A methionine at the head of a helix marked the binding site on the target, a DUF3903 domain-containing protein from Bacillaceae. Beside it lay a second methionine, a cysteine and a set of strands bearing aromatic side chains. Variants of an 88-residue minibinder were ranked against this surface, each candidate being compared with the best design so far, here called the template. All structures and outcomes came from computational prediction, and none was confirmed by experiment.

Target sequence: MKQYIFTFSTHHQQPVIWEEAIIADGMMDACIKAKKLCRQYEREKQIPIRIQYKGVRYCNEDIA

Starting binder: PSLKELKRMLDNLKAEDDIGTMALFGGIDNYLNRMMRKKGSKALRKVSEEHARVFFAWATDPSSVSFASIRKISKKALNVLEREEAKQ

Predicted structure:
């Protein structure tokens, strides 16, 4: 299972920066999910939010 | 798509073809993930990460990634896929 890590940030006077781990089967799926989450935050906070890909993390490497 | 079909897509890809570029990125990524689920390798993990970095850079700002860079990473990923599949 892969976790795609994105950095989210606001463009307000004092930017808030945080990370989200998105569980996805591939980078296209991760991209869609990350954009959807970004839009949810933008609606909720009523401010623009920027995303940036950080990397991938393999969770519990499923190696027998 | 098969590796043969993906190679043809790369050979026919033209600059400024965003739909074709997206299709190629998606097709290669799907193949990489299938291979890694079946039997992961260090080479597959490495090229998958390199491929993802180029894709996300392109998806964020297409002008930040040259056509040559897209071709280069796509060819590298296909070469690794071909080599790794031959081992199975």
């Amino acid at each position: 299972m892969k976790q795609y890590i994105f950095t989210f940030s606001t463009h307000h006077q004092q930017p808030v920066i945080w990370e989200e781990a998105i569980i996805a089967d591939g980078m296209m799926d991760a991209c869609i999910k990350a954009k959807k989450l970004c839009r949810q935050y933008e609606r909720e906070k009523q401010i623009p939010i920027r995303i940036q890909y950080k990397g991938v993390r393999y969770c519990n490497e499923d190696i027998a | 798509p098969s590796l043969k079909e993906l190679k043809r897509m790369l050979d026919n890809l033209k600059a400024e073809d965003d739909i074709g570029t997206m299709a190629l990125f998606g097709g290669i990524d799907n193949y990489l993930n299938r291979m890694m689920r079946k039997k992961g390798s260090k080479a597959l993990r490495k090229v998958s990460e390199e491929h993802a970095r180029v894709f996300f850079a392109w998806a964020t700002d297409p002008s930040s990634v040259s056509f040559a860079s897209i071709r280069k990473i796509s060819k590298k990923a296909l070469n690794v896929l071909e080599r790794e599949e031959a081992k199975q």

The starting binder met the target with its second and third helices. From the second, M22 lay against target M28, F25 and D29 met target M27, and N33 hydrogen-bonded to target K2 and the backbone of target D25. From the third, H51, F55 and F56 gathered around target M27, while E49 and R53 reached target Y53 and R45 rested on target Y58.

Once E49L was made, the predicted interaction with the target was severely undermined. The glutamate, on the third helix, had formed a hydrogen bond with target Y53, and the leucine candidate could not be placed on the target with confidence. A leucine side chain cannot accept a hydrogen bond, which suggested that this polar contact helped to position the helix.

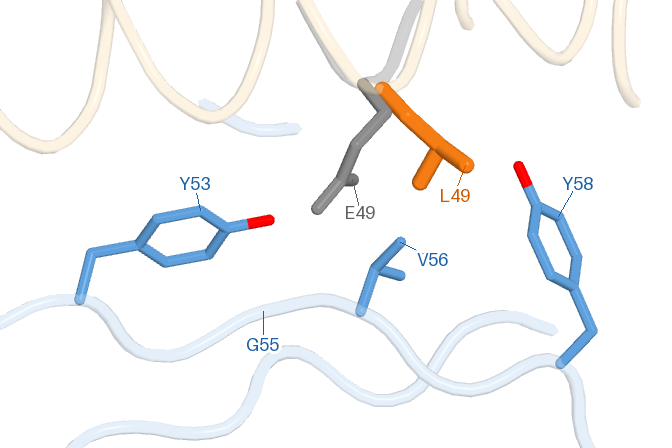
E49L laid onto the template's pose near target Y53, G55, V56 and Y58, with the old side chain in gray, the new one in orange and target residues in blue. Only one of the repeated predictions is pictured each time, with dashes for its possible hydrogen bonds; the text counts only contacts that most of the models share.

The binder bearing F25I+E49W+F55Y was predicted to hold the target far less well than the template. F25 had touched target M27, E49 had bonded to target Y53, and F55 had covered target M27, M28 and C31. No reliable complex emerged. A lost hydrogen bond or a hydroxyl brought into a nonpolar patch might have been responsible, but the changes could not be separated.

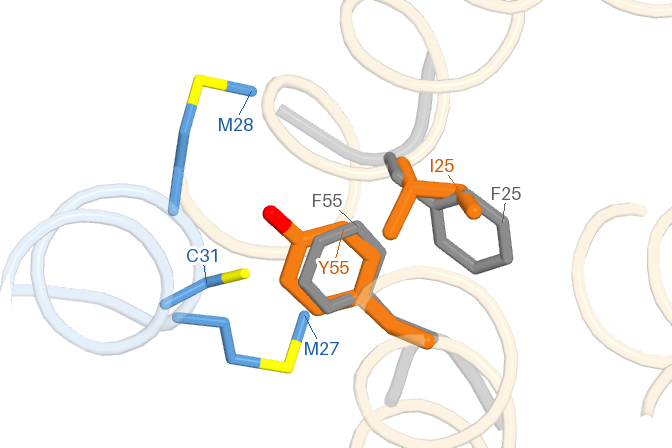
F55Y and F25I beside target M27, M28 and C31.

The computed outcome of F56V for engagement of the target was a large loss. From the third helix, the phenylalanine had joined M27 and C31 of the target helix to Y4, F6 and Y53 of the target strands. With valine there was no dependable binding arrangement, probably because so short a side chain could not span this hydrophobic pocket.

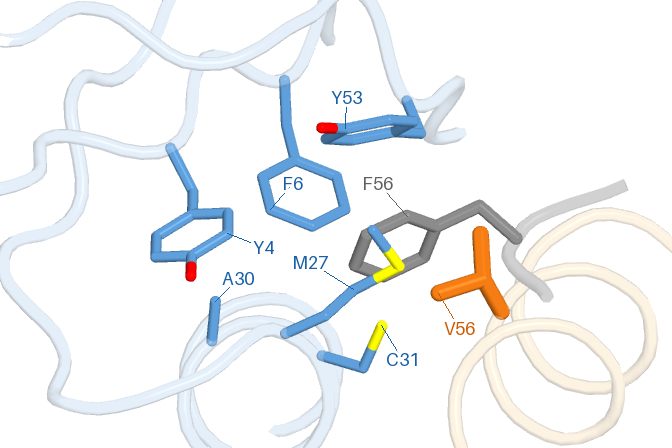
F56V among target Y4, F6, M27, A30, C31 and Y53.

The candidate with T21K was a far weaker predicted hit than the template. T21, on the second helix, had made no lasting contact with the target, yet the lysine variant lacked a well-defined position on it. The contacts did not explain this result.

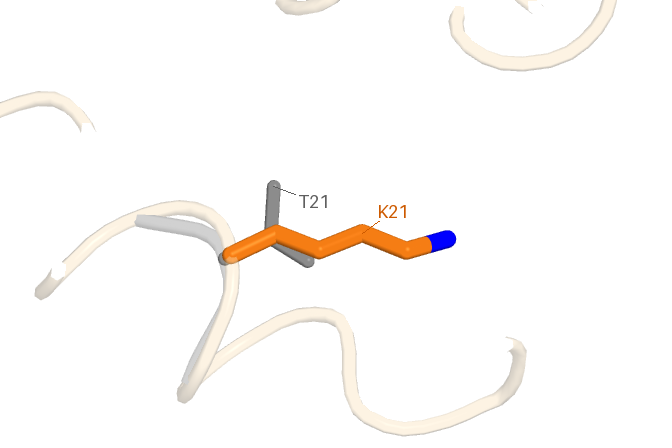
T21K laid onto the template's pose, with no target residue close enough to be drawn.

When N33H+R45Y+F56M was applied, modelled binding fell steeply. The changes replaced the asparagine bonded to target K2 and D25, the arginine on target Y58 and the ring in the hydrophobic pocket, and left the docking uncertain. In view of F56V, exchanging that rigid ring for a flexible methionine was a plausible cause, although it was not tested alone.

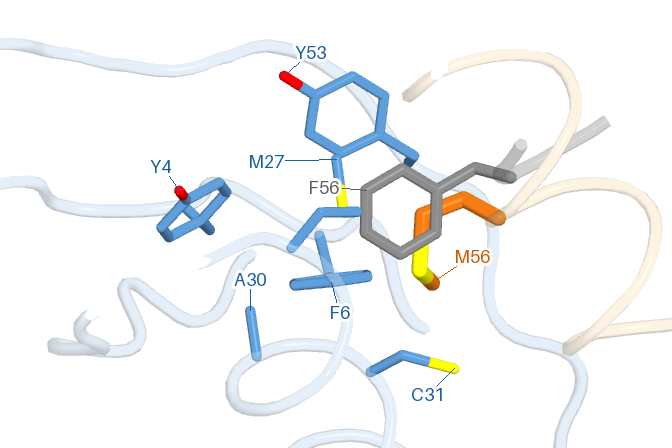
F56M with target Y4, F6, M27, A30, C31 and Y53.

With H51W engineered into the binder, the target was expected to find it a looser partner. Tryptophan lay against target M27, as histidine had, but its neighbours shifted. Binder D29 gained a hydrogen bond to the backbone of target M28, A52 met target M27 and F56 reached target I51. Meanwhile F25 lost target M27, and F56 lost target Y4 and C31. The larger ring appeared to disturb the packing around it.

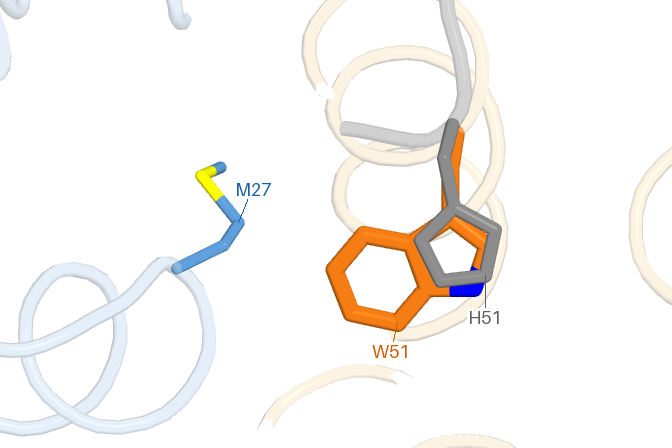
H51W next to target M27.

Once F25W+D29A+A52Q was introduced, the computed interaction was greatly weakened. F25 and D29 had both rested on target M27, with D29 also bonding to its backbone, while A52 had only grazed target M27 and Y53. No trustworthy pose remained. Alanine could not supply the hydrogen bond, and the other changes added bulk near the methionine, so either effect might have contributed.

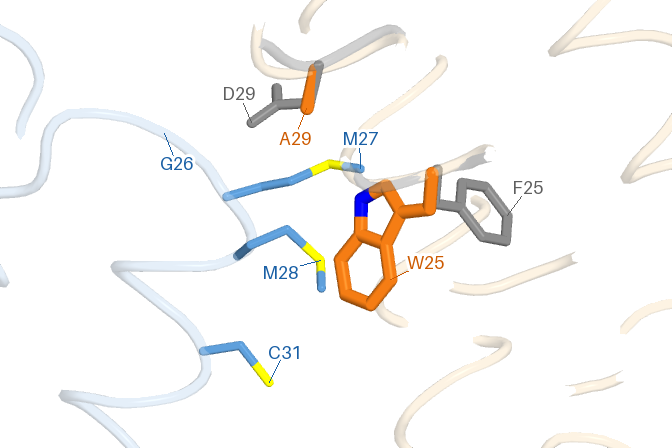
D29A and F25W laid onto the template's pose near target G26, M27, M28 and C31.

The binder carrying D29S+R37Y+F56I was modelled as sticking far worse than the template, and its placement was unresolved. R37 had had no steady partner, so the likelier causes were the shortening of D29, which had reached the backbone of target M27, and the loss of the F56 ring from its pocket. Isoleucine, like valine, offers a branched shape in place of a flat face.

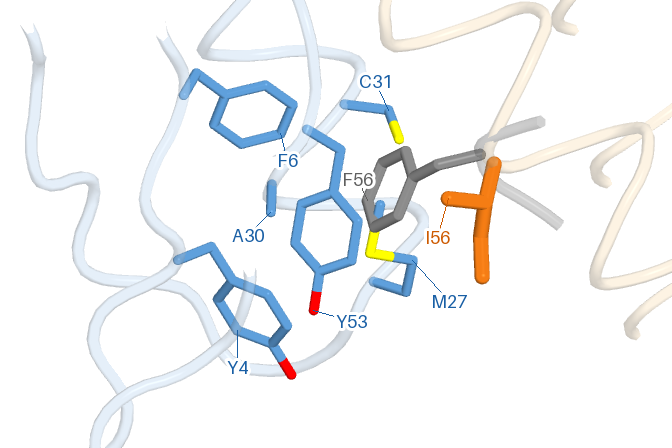
F56I surrounded by target Y4, F6, M27, A30, C31 and Y53.

For predicted engagement of the target, the outcome of H51V was an improvement. Valine kept the contact with target M27, and binder D29 now packed against target G26 and M28 and bonded to the M28 backbone, although F56 lost target Y4. Taken with H51W, this suggested that a compact nonpolar side chain let the methionine settle better between the binder's helices. H51V was carried forward into the template.

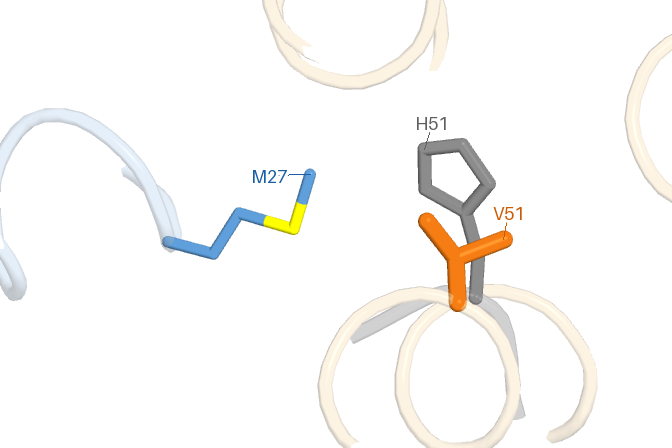
H51V alongside target M27.

The candidate with R45W was a weaker hit in the prediction than the new template. Arginine, early in the third helix, had lain against target Y58, whereas tryptophan scarcely reached it, and the return of F56 to target Y4 did not compensate. A long, flexible, cationic side chain may have suited the tyrosine better than a rigid indole.

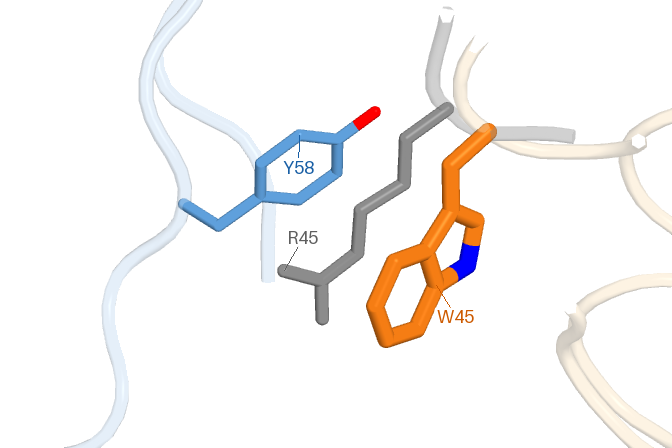
R45W next to target Y58.

When S48L was applied, computed binding stayed about level. The third-helix serine had only brushed target Y58, and leucine instead leaned on target K2. Nonpolar contact with a flexible lysine at the edge of the site apparently added little, and the change was not retained.

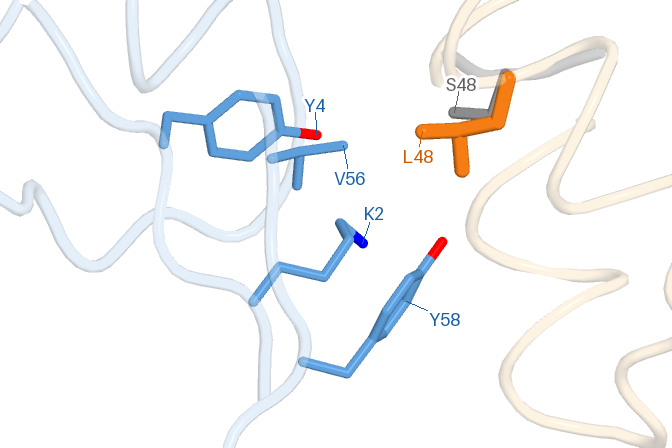
S48L with target K2, Y4, V56 and Y58.

With M22W built in, the binder became a looser predicted partner for the target. Both the old and the new side chain on the second helix lay against target M28, so the contacts alone did not account for the loss. Methionine may simply have moulded itself to that surface more readily than a broad ring could.

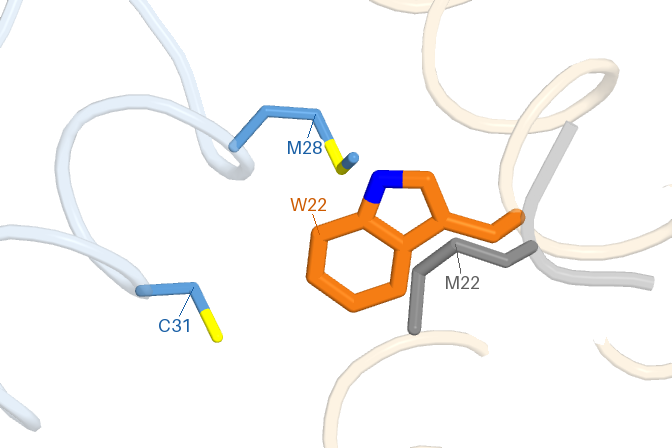
M22W beside target M28 and C31.

Once M22Y+R45M+F55M was made, the modelled interaction was badly undermined. Binder Y22 still met target M28, but M45 no longer held target Y58, and M55 kept target M27 and M28 while losing C31. Binder F25 and V51 also parted from target M27, and binder M36 from target Y58, as F56 picked up target I51 and Q52. The packing seemed to have loosened in several places, with no single change identifiable as the cause.

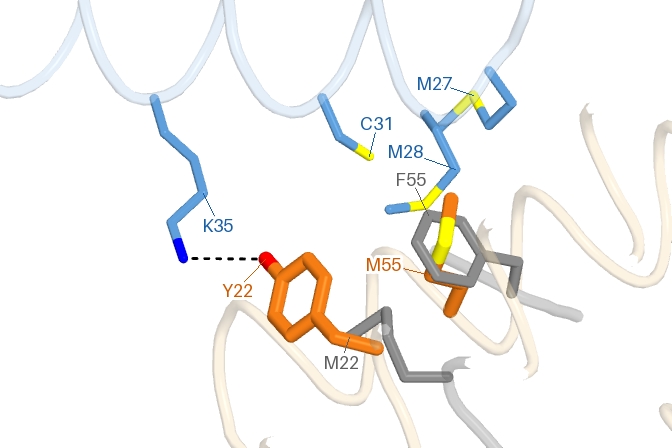
F55M and M22Y near target M27, M28, C31 and K35.

The binder bearing T21K+N33D+K39T was predicted to stick better than the template. Of these second-helix positions, only 33 held the target, where the hydrogen bonds to target K2 and D25 gave way to a salt bridge with K2. Binder F56 gained target Y4 and A30, and the backbone of A59 bonded to target K35, while D29 gave up target G26 and M28. The new charge pair was the most direct explanation, though it was never isolated, and the contacts did not show why T21K was tolerated here after its earlier loss. All three changes entered the template.

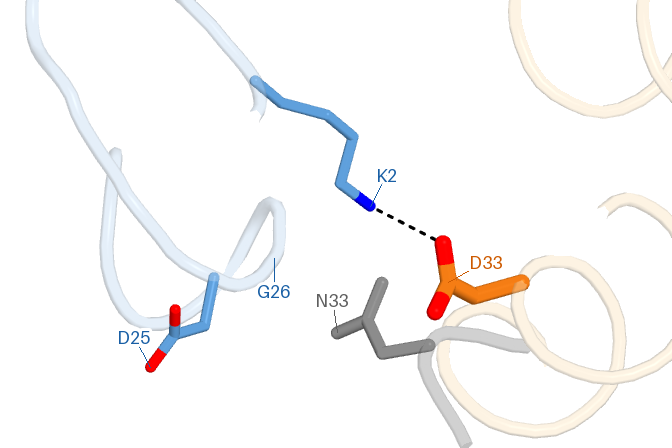
N33D with target K2, D25 and G26.

The outcome of D33E+E49Q+F56K was a large loss of predicted engagement. The template's salt bridge to target K2, its hydrogen bond to target Y53 and its pocket-filling ring were all altered, and no credible complex was obtained. The first two changes were chemically mild, whereas burying a charged lysine among nonpolar residues is usually costly, which made F56K the main suspect.

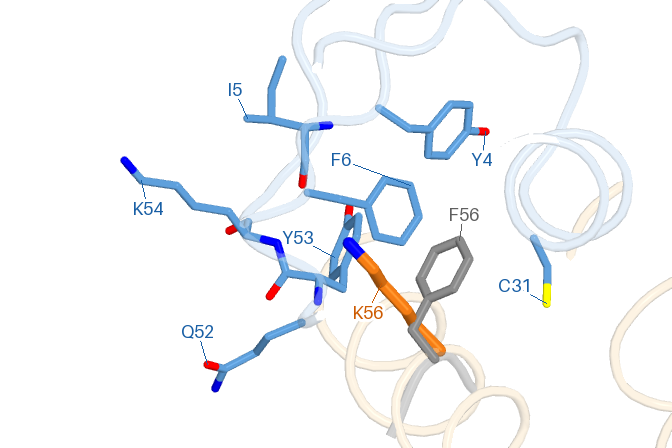
F56K laid onto the template's pose among target Y4, F6, C31, Y53 and neighbouring strand residues.

The candidate with T60F was a stronger computed hit than the template. Threonine, at the far end of the third helix, had touched only target I51. Phenylalanine kept that contact and extended to target F6 and K35, with no contacts lost elsewhere. The ring probably enlarged the hydrophobic cluster beside binder F56, meeting an aromatic partner and the aliphatic stem of the lysine. T60F was kept in the template.

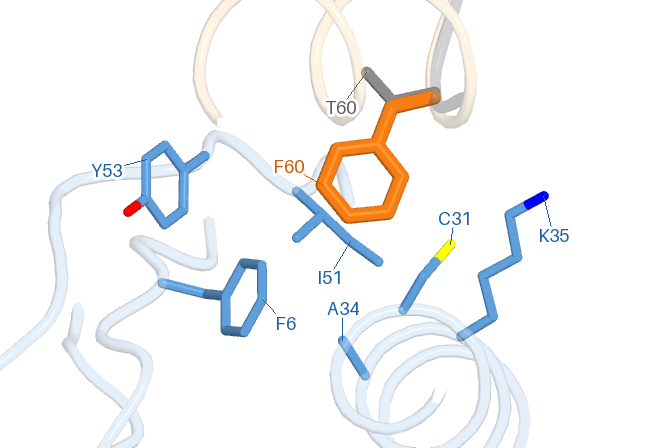
T60F among target F6, C31, A34, K35, I51 and Y53.

When T39S was applied, expected binding remained essentially flat. Neither threonine nor serine at this second-helix position made persistent contact with the target, consistent with the small effect of removing a methyl group. The template retained threonine.

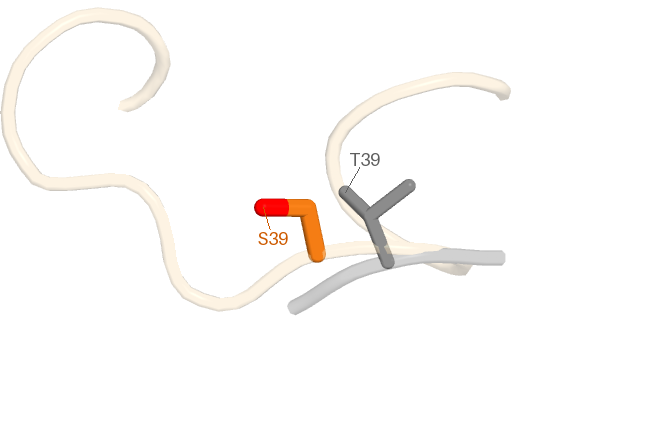
T39S, with no target residue near enough to be drawn.

With M22A+F25L+F56H engineered in, the target was predicted to find the binder a much looser partner. Binder A22 and L25 hardly reached target M28 and M27, respectively. H56 stayed in the pocket and bonded to the backbone of target M27 but lost target Y4 and A30, and binder R53 lost its bond to the backbone of target K54. The new hydrogen bond apparently could not offset the combined loss of nonpolar packing.

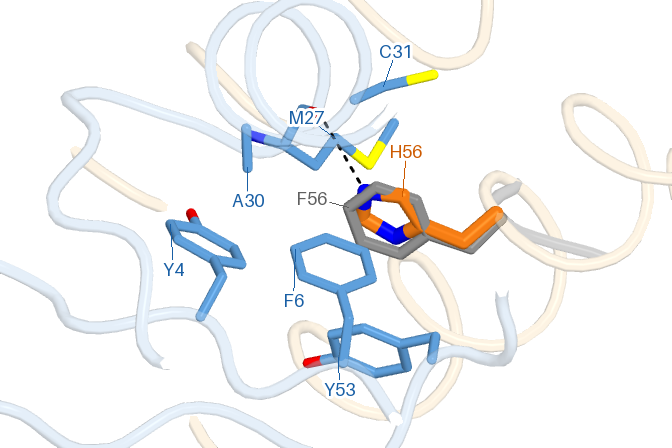
F56H with target Y4, F6, M27, A30, C31 and Y53.

Once F55V was made, the predicted interaction was weakened. Phenylalanine had spanned target M27, M28 and C31, whereas valine reached only M27. Binder F25 also lost target M27, and R53 its bond to target K54, although A52 gained target M27 and F60 gained target A34. A broad ring seemed necessary to cover this stretch of the target helix, and the change was not kept.

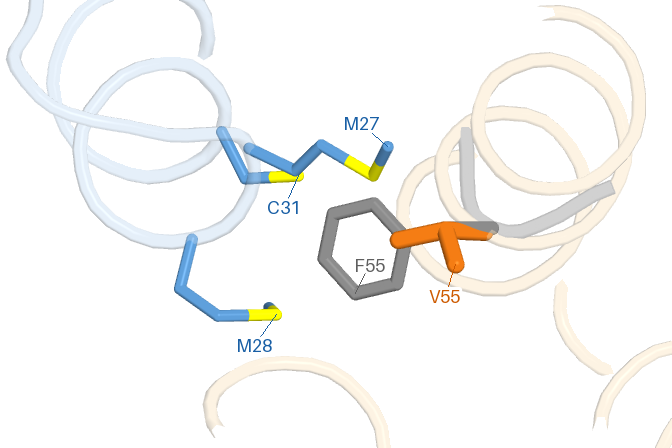
F55V beside target M27, M28 and C31.

The best design overall therefore carried T21K+N33D+K39T+H51V+T60F. It ranked far above the starting binder in predicted binding, and its interface was modelled with confidence.

Final binder: PSLKELKRMLDNLKAEDDIGKMALFGGIDNYLDRMMRKTGSKALRKVSEEVARVFFAWAFDPSSVSFASIRKISKKALNVLEREEAKQ

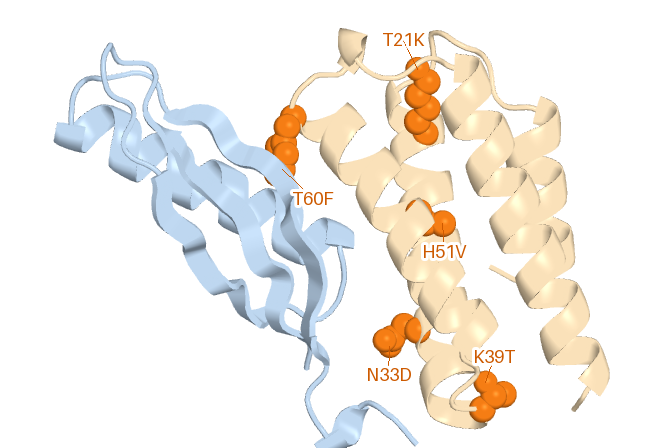
The whole final complex, with the target in pale blue, the binder in pale orange and the side chains that differ from the start as orange spheres.

Taken together, the predictions favored a binder that enclosed target M27 and filled the hydrophobic pocket between the target's helix and strands. On the binder's third helix this meant phenylalanine at 56 for the pocket, at 55 for target M27, M28 and C31, and at 60 for target F6, K35 and I51, with a compact valine at 51. On the second helix, a flexible methionine at 22 suited target M28, and F25, varied only in combination, completed the cover of target M27.

Around this core, the favored design placed polar side chains opposite specific partners: glutamate at 49 for target Y53, arginine at 45 for target Y58 and, on the less direct evidence of combined changes, aspartates at 29 and 33 for the target M27 backbone and target K2. Binder R37 also paired with target D62 in the final model. The predictions disfavored tryptophan at 22, 45 or 51, valine in place of the rings at 55 or 56, and a nonpolar replacement at 49. Above all, every candidate that gave up F56 was predicted to bind far worse.